# Substitutions in a minibinder against a DUF1320 protein

The target is a DUF1320 domain-containing protein from Opitutaceae.

Target sequence: MQWITLTAADLNDYLLAKQMEALRTKALAAGQADPFGPVAVDVVNKVRSYIASNTANRVSATPLAIPPELKIDTCYLIIAPMLGRLGIDLTKDQSEAVARAYSTLIGLRDKKLLVSMPDDPVEPDVQPESAPGFWGSDEKIPL

Starting binder sequence: QFSVTFFIFVFELEVARNEKYVKNVDGPDVSEEHVKDFYKAYKDFDSGFKKNKKLFSKADKKKVKKIAKALKKIEKEYKKLQQ

Backbone model:
């Protein structure tokens, strides 16, 4: 499955006209930092970390790529802090969608959810996990 | 302080929103409220860029040109729909 990288257009499907007007007003005002770039990177990397926490999943080697089935959830996870930093309210329906998106991340962490395997998976770490430093030292000590 | 990246992001959203709207609306069903909001956004884009032009890098100006071209195309579509 080809994983996707989100665009501004992808977020647009989940923003209201009033929220868009407020974003425009804030963008023209002095004293506003970019609410999107850093937030989007942080959120996408967190989503990728939750996916990677289940060893049955792999993340794409493409930076910031996510599985397409997580598009909606990831959009809401970006929108919430982006609007929050600007003092723009979420609706009840948006807040519920954000809560559902967090539940999805918990399902990934708790190994209850699998995502589509990317076409370009990052290789798993290769190491001797029974490598001996903790076996030799740990088992002797707790006597 | 004015943020070039925030400005570009917001007007990329405005382009996407209005491109979707004009694609899916029939002429007699076009909302005057939508059209008025678009012209307000377009004016804000033009004035916001002009006031802050020195802050935009060469790469950012390319993005602004792309946005400007898309907004002009959307304007033409709204004019057709209002006839």
């Amino acid at each position: 499955m080809q994983w996707i990288t989100l665009t501004a257009a992808d977020l647009n499907d989940y923003l209201l006209a009033k929220q868009m007007e407020a974003l425009r007003t804030k963008a023209l005002a002095a004293g506003q930092a970019d609410p999107f770039g850093p937030v989007a990177v942080d959120v996408v990397n967190k989503v990728r970390s939750y996916i990677a926490s289940n060893t049955a999943n792999r993340v794409s080697a493409t930076p910031l790529a996510i599985p397409p089935e997580l598009k909606i959830d990831t959009c809401y996870l970006i929108i919430a802090p982006m609007l929050g930093r600007l003092g723009i309210d979420l609706t009840k329906d948006q807040s519920e969608a954000v809560a559902r998106a967090y539940s999805t991340l918990i399902g990934l962490r708790d190994k209850k959810l699998l995502v589509s395997m990317p076409d370009d998976p990052v290789e798993p770490d290769v190491q001797p996990e029974s490598a001996p430093g903790f076996w030799g030292s740990d088992e002797k000590i707790p006597l | 302080q004015f943020s070039v990246t925030f400005f570009i992001f917001v007007f990329e959203l405005e382009v996407a929103r209005n491109e979707k709207y004009v694609k899916n609306v029939d002429g007699p069903d076009v909302s005057e409220e939508h059209v008025k909001d678009f012209y307000k956004a377009y004016k804000d884009f033009d004035s916001g860029f002009k006031k802050n032009k020195k802050l935009f890098s060469k790469a950012d100006k390319k993005k602004v040109k792309k946005i400007a071209k898309a907004l002009k195309k959307i304007e033409k579509e709204y004019k057709k729909l209002q006839q």

All structures and binding effects here come from computation, not measurement.

## F11V and E14V

Q: In the binder's first helix, F11 touches target R24, while E14 forms a salt bridge with R24 and touches target M20. Are F11V and E14V together predicted to help or hurt binding?

A: Neither, so the starting binder remains the working design. V11 has no steady contact, V14 touches R24, and binder R17 gains hydrogen bonds to the backbone of target N12 and L15. Gains and losses may cancel.

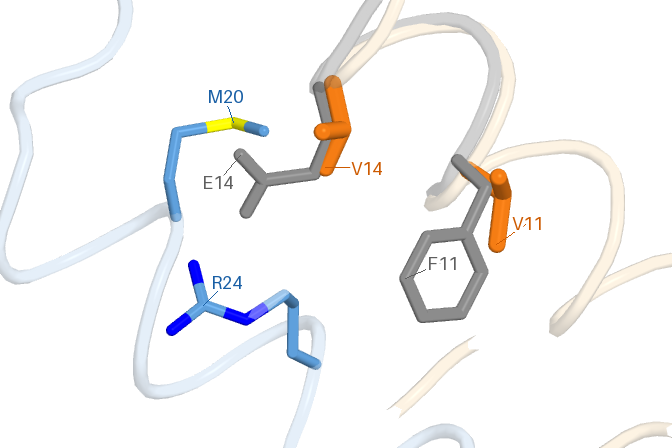
E14V and F11V near target M20 and R24, with old side chains gray, new ones orange and target residues blue. In every panel, a dashed line is a polar contact in that particular model; the text goes by what most predictions agree on, which may be fewer bonds.

## F6D and E14M

Q: Binder F6, in the first helix, nestles among target L23, K26, A27, Q32, D34, P35 and L86; binder E14 meets M20 and R24. Is the F6D/E14M candidate predicted to be affinity-enhancing, affinity-reducing or neutral?

A: Strongly affinity-reducing, and it is dropped. No reliable bound arrangement emerges. Aspartate probably suits this largely nonpolar pocket poorly, especially beside D34, though E14M may contribute.

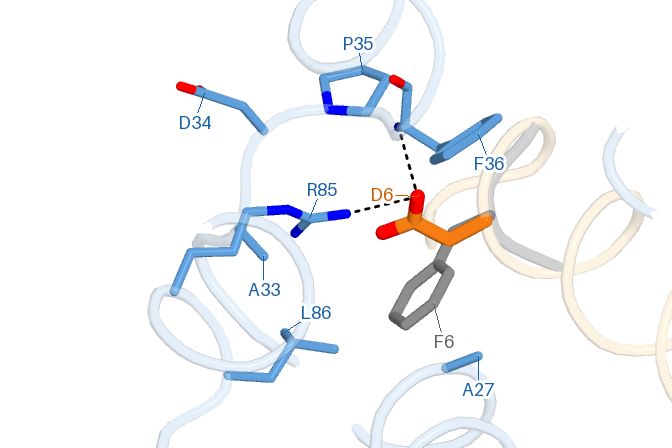
F6D with target A27, A33, D34, P35, F36, R85 and L86.

## E12Q

Q: Binder E12, in the first helix, only grazes target A8. Does E12Q gain or lose predicted affinity relative to the working design?

A: Neither gain nor loss, and E12 stays. The glutamine makes no lasting target contact, suggesting that charge matters little at this peripheral position.

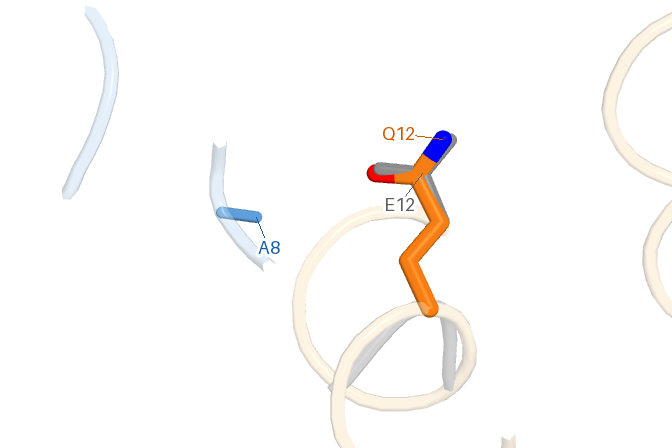
E12Q beside target A8.

## Q1S and D37L

Q: The backbone of binder Q1, in the opening loop, hydrogen-bonds to that of target G31. Binder D37, in the second helix, pairs with target R24 but lies near the like-charged E21. Is Q1S with D37L positive, negative or null for predicted affinity?

A: Strongly negative, most likely, and neither is kept. The complex cannot be modelled with confidence. Serine could still make a backbone bond, so the lost salt bridge is the more obvious suspect, but it is not tested alone.

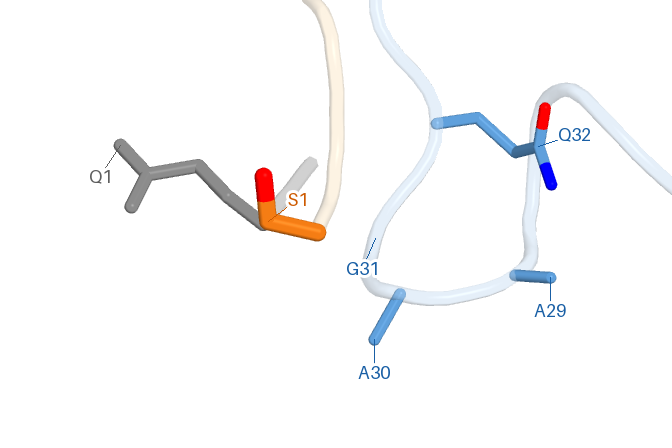
Q1S laid onto the earlier design's pose, with target A29, A30, G31 and Q32.

## R17L

Q: Binder R17, in the first helix, rests against target M20, close to the positive charge of target R24. Does R17L reduce predicted affinity?

A: Yes, greatly, so R17 stays. The candidate has no dependable placement on the target. Leucine removes a repulsion and could suit methionine, so the contacts do not explain this result.

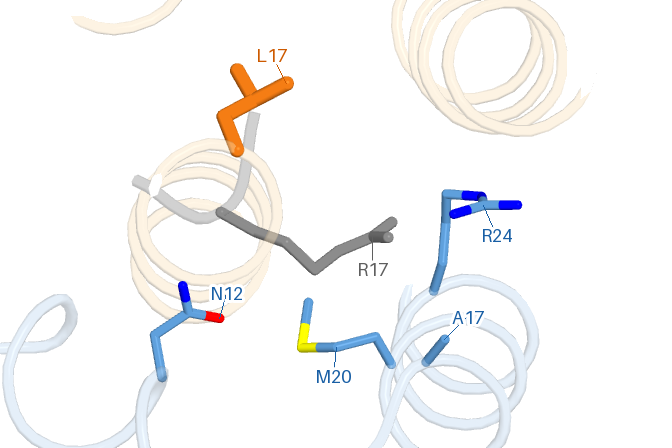
R17L laid onto the earlier design's pose, with target N12, A17, M20 and R24.

## E14F

Q: Binder E14 touches target M20 and forms a salt bridge with target R24. Is E14F expected to help or hurt binding?

A: It helps, and this candidate becomes the working design. F14 lies against R24, whose salt bridge with binder D44 also disappears. Binder R17 leaves R24's vicinity and hydrogen-bonds to target N12. An aromatic ring can pair well with arginine, and R17's new bonds may add to the gain, although a similar shift accompanies the neutral F11V/E14V candidate.

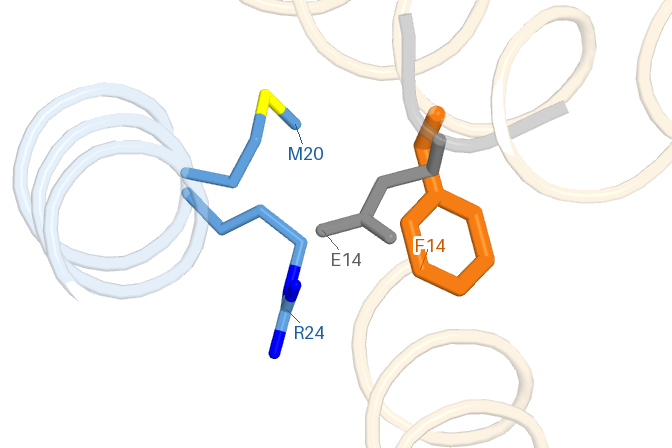
E14F with target M20 and R24.

## E32D and A68S

Q: Binder E32, in the second helix, and A68, in the third, make no steady target contact. Would you classify E32D with A68S as enhancing, reducing or neutral for predicted affinity?

A: Neutral, and the working design is unchanged. Neither new residue engages the target, as one might expect of mild substitutions away from the interface.

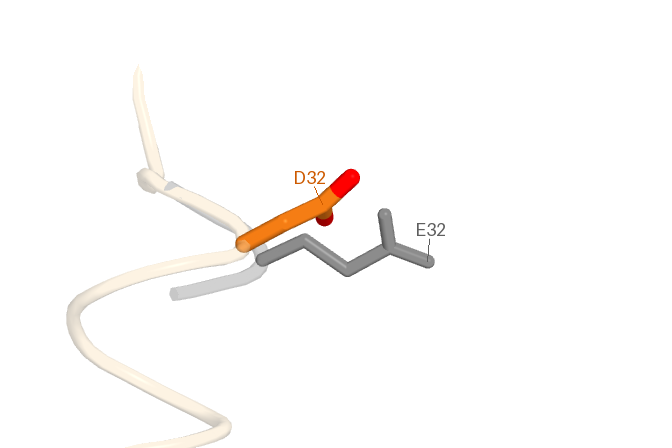
E32D, with no target residue close enough to be drawn.

## L13V

Q: Binder L13, in the first helix, contacts target A8, N12 and M20 and makes a backbone hydrogen bond to N12. Does L13V gain or lose predicted affinity?

A: It loses a great deal, so L13 stays. Valine touches the same residues, but the hydrogen bond is gone. Shorter and branched nearer the backbone, it probably fills the site less well and is less favorable in a helix.

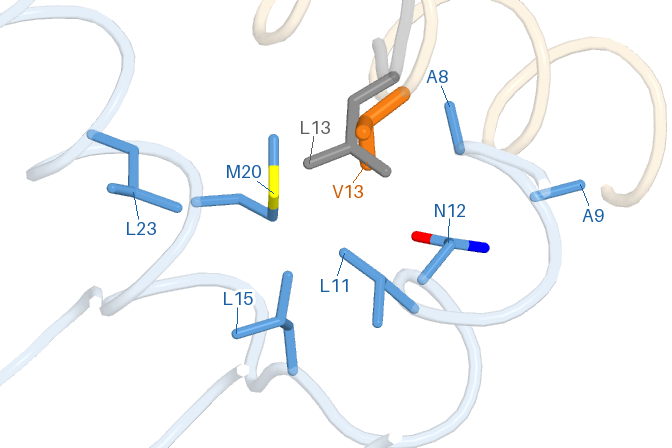
L13V among target A8, A9, L11, N12, L15, M20 and L23.

## R17K and A59K

Q: Binder R17 now touches target N12 and M20, hydrogen-bonding to N12 and to the backbones of N12 and L15. Binder A59, in the third helix, has no steady contact. Is R17K with A59K positive, negative or null for predicted affinity?

A: Negative, most likely, and both are discarded. K17 keeps only M20, and K59 does not engage the target. Binder L13 loses target A8, and binder F14 loses target R24. Lysine may be unable to reproduce arginine's hydrogen bonds, though A59K could also play a part.

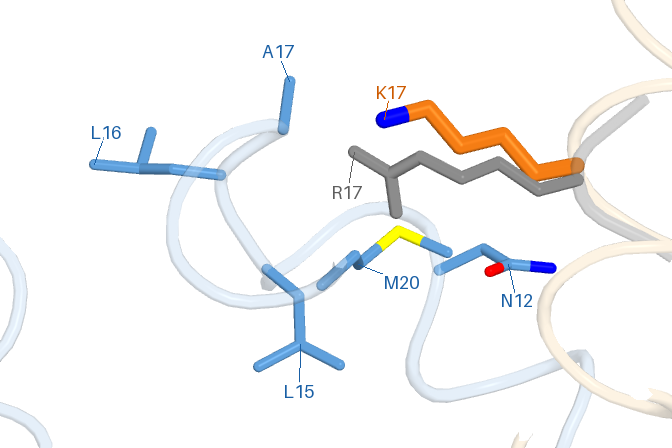
R17K with target N12, L15, L16, A17 and M20.

## A41V and D44E

Q: In the binder's second helix, A41 touches target R24 and D44 touches target L28. Do A41V and D44E reduce predicted affinity?

A: No, they raise it, and both enter the working design. Each keeps its partner, and the larger side chains may fit more snugly, though their effects cannot be separated. Binder T5 gains a hydrogen bond to target D34, and binder F11 reaches target L28. Binder L13 gains target L15 but loses A8 and its bond to N12, while binder F14 loses R24.

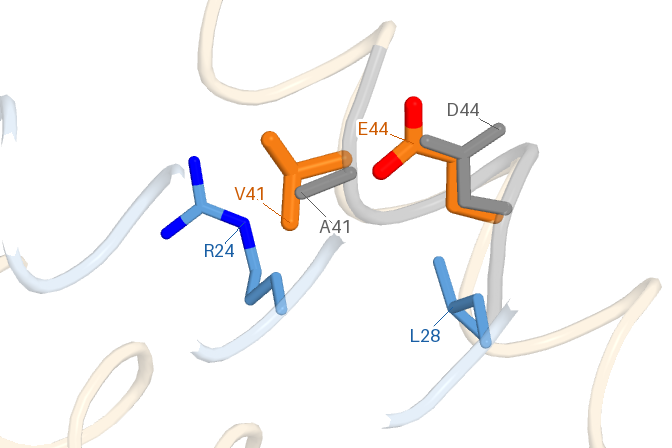
D44E and A41V with target R24 and L28.

## F2A and F11E

Q: Binder F2, in the opening loop, brushes target A27, A30 and G31; binder F11 lies against target R24 and L28. Are F2A and F11E predicted to help or hurt binding?

A: They hurt badly and are rejected. No convincing complex is modelled. Position 11 tolerates valine in an earlier candidate, so the cause may be the new charge beside L28, the loss of F2's ring, or both.

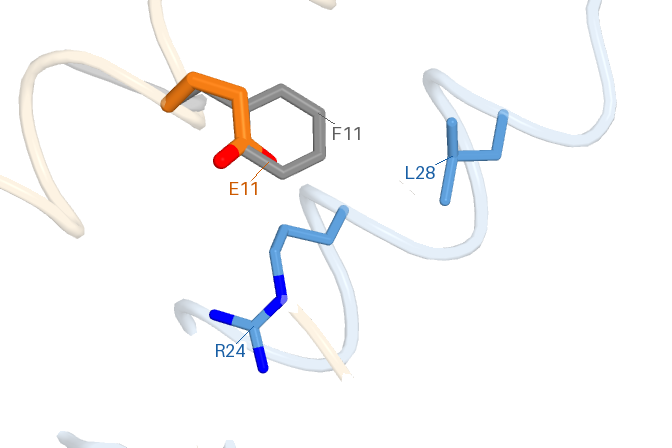
F11E laid onto the earlier design's pose, with target R24 and L28.

## F7D and R17M

Q: Binder F7, in the first helix, touches target L28; binder R17 touches target M20 and hydrogen-bonds to N12 and L15. Is the F7D/R17M candidate predicted to be affinity-enhancing, affinity-reducing or neutral?

A: Strongly affinity-reducing, so the working design stands. The binder's placement becomes uncertain. Aspartate is a poor partner for leucine, and methionine lacks arginine's polar tip; either could be responsible.

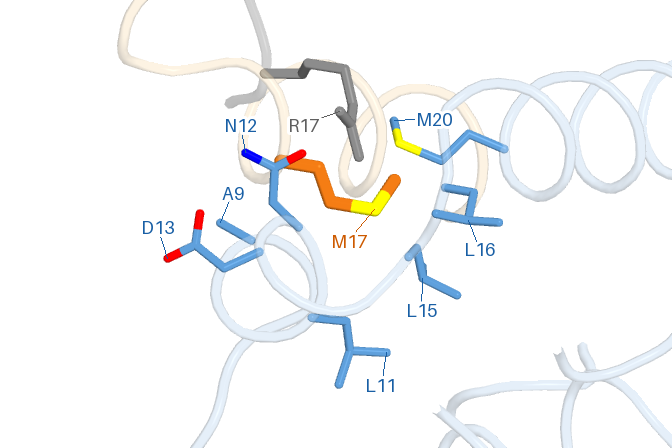
R17M laid onto the earlier design's pose, with target A9, L11, N12, D13, L15, L16 and M20.

## S3Y and A16K

Q: Binder S3, in the opening loop, touches target A33; binder A16, in the first helix, sits against target A9 and N12. Does S3Y with A16K gain or lose predicted affinity?

A: It loses heavily and is set aside. No trustworthy binding arrangement appears. Both substitutions put large side chains where small ones meet the target, so crowding at either site is plausible.

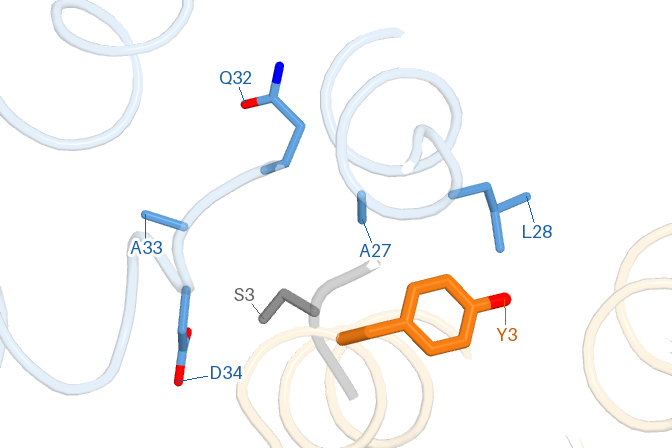
S3Y with target A27, L28, Q32, A33 and D34.

## F6P and R17M

Q: Binder F6 occupies the pocket lined by target L23, P35 and L86, while binder R17 bonds to target N12 and L15. Is F6P with R17M positive, negative or null for predicted affinity?

A: Strongly negative, most likely, and neither is carried forward. P6 retains only target A27, D34 and P35, while M17 touches M20 and makes a backbone bond to N12. Binder F9 gains target P35, but binder T5 loses its bond to D34 and binder E44 loses L28. Proline probably underfills the pocket and may distort the helix, though R17M could share the blame.

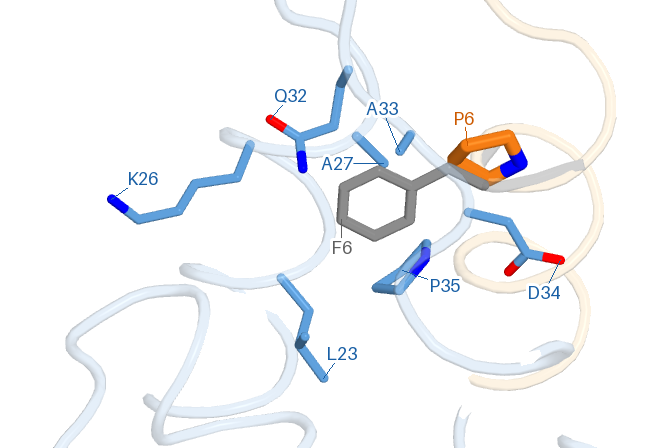
F6P with target L23, K26, A27, Q32, A33, D34 and P35.

## L13K and A16Q

Q: Binder L13 now contacts target L11 and L15, and binder A16 contacts target A9 and N12. Do L13K and A16Q reduce predicted affinity?

A: Yes, sharply, and both are dropped. The candidate finds no reliable position on the target. Lysine may bury a charge among leucines, and glutamine may be too large for alanine's place.

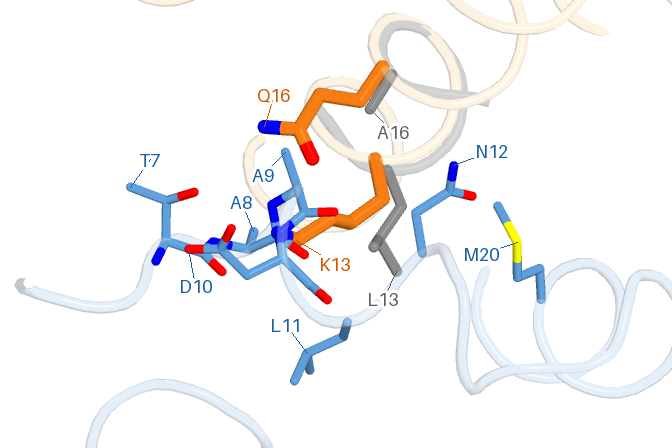
L13K and A16Q laid onto the earlier design's pose, with target T7, A8, A9, D10, L11, N12 and M20.

## T5Q and R17E

Q: Binder T5, in the first helix, touches and hydrogen-bonds to target D34; binder R17 touches target M20 and bonds to N12 and L15. Are T5Q and R17E expected to help or hurt binding?

A: They help, and the pair joins the working design. Q5 still touches D34 and E17 still touches M20, but the hydrogen bonds are gone. Binder L13 regains target A8. The contacts do not readily explain the gain. Glutamate might complement target R24 at a distance, but no salt bridge appears and neither substitution is tested alone.

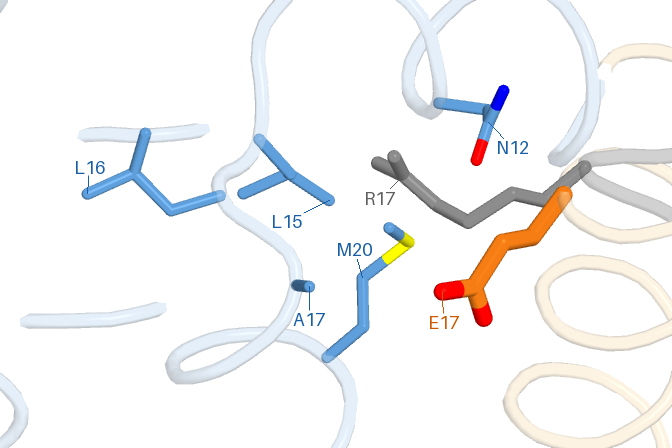
R17E with target N12, L15, L16, A17 and M20.

## L13H and A16R

Q: Binder L13 sits among target A8, N12, L15 and M20, with binder A16 against target A9 and N12. Is the L13H/A16R candidate predicted to be affinity-enhancing, affinity-reducing or neutral?

A: Strongly affinity-reducing, and it is not kept. The modelled complex is unreliable. Histidine brings a polar ring into a mostly nonpolar site, and arginine may crowd its neighbors.

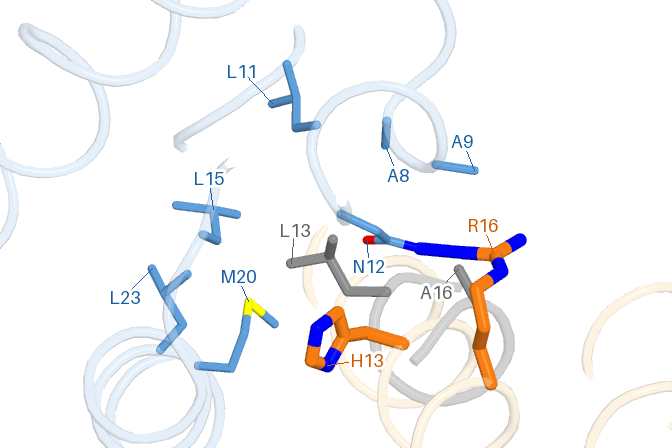
L13H and A16R with target A8, A9, L11, N12, L15, M20 and L23.

## The final design

The best design carries T5Q, E14F, R17E, A41V and D44E. It has a confidently modelled interface and is predicted to bind far better than the starting binder.

Final binder sequence: QFSVQFFIFVFELFVAENEKYVKNVDGPDVSEEHVKDFYKVYKEFDSGFKKNKKLFSKADKKKVKKIAKALKKIEKEYKKLQQ

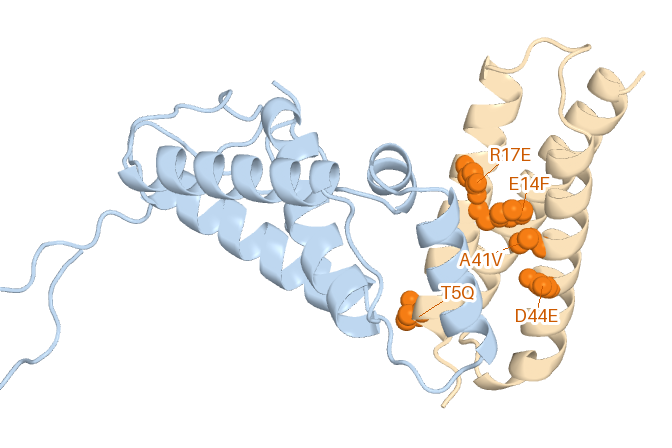
The whole final complex, with the target pale blue, the binder pale orange and side chains that differ from the start as orange spheres.

## What the predictions favor

The predictions favor a nonpolar face on the binder's first helix. F6 fills the pocket around target L23, P35 and L86, F7 and F11 cover target L28, and L13 fits among target A8, N12, L15 and M20. Binder F9, against target L11, F36 and M82, and V10, against L23, R24 and A27, complete this face but are never varied. The same is true of binder K20, which adds a salt bridge to target D13.

Around that face, the favored binder has small residues at 3 and 16, phenylalanine at 14 despite its lack of a steady final contact, and Q5 together with E17. In its second helix, V41 and E44 meet target R24 and L28.

The predictions argue against valine at binder position 13 and leucine at 17. Less certainly, because these come in paired substitutions, they disfavor charged or polar residues on the nonpolar face, proline at 6, bulk at 3 or 16, and lysine or methionine at 17.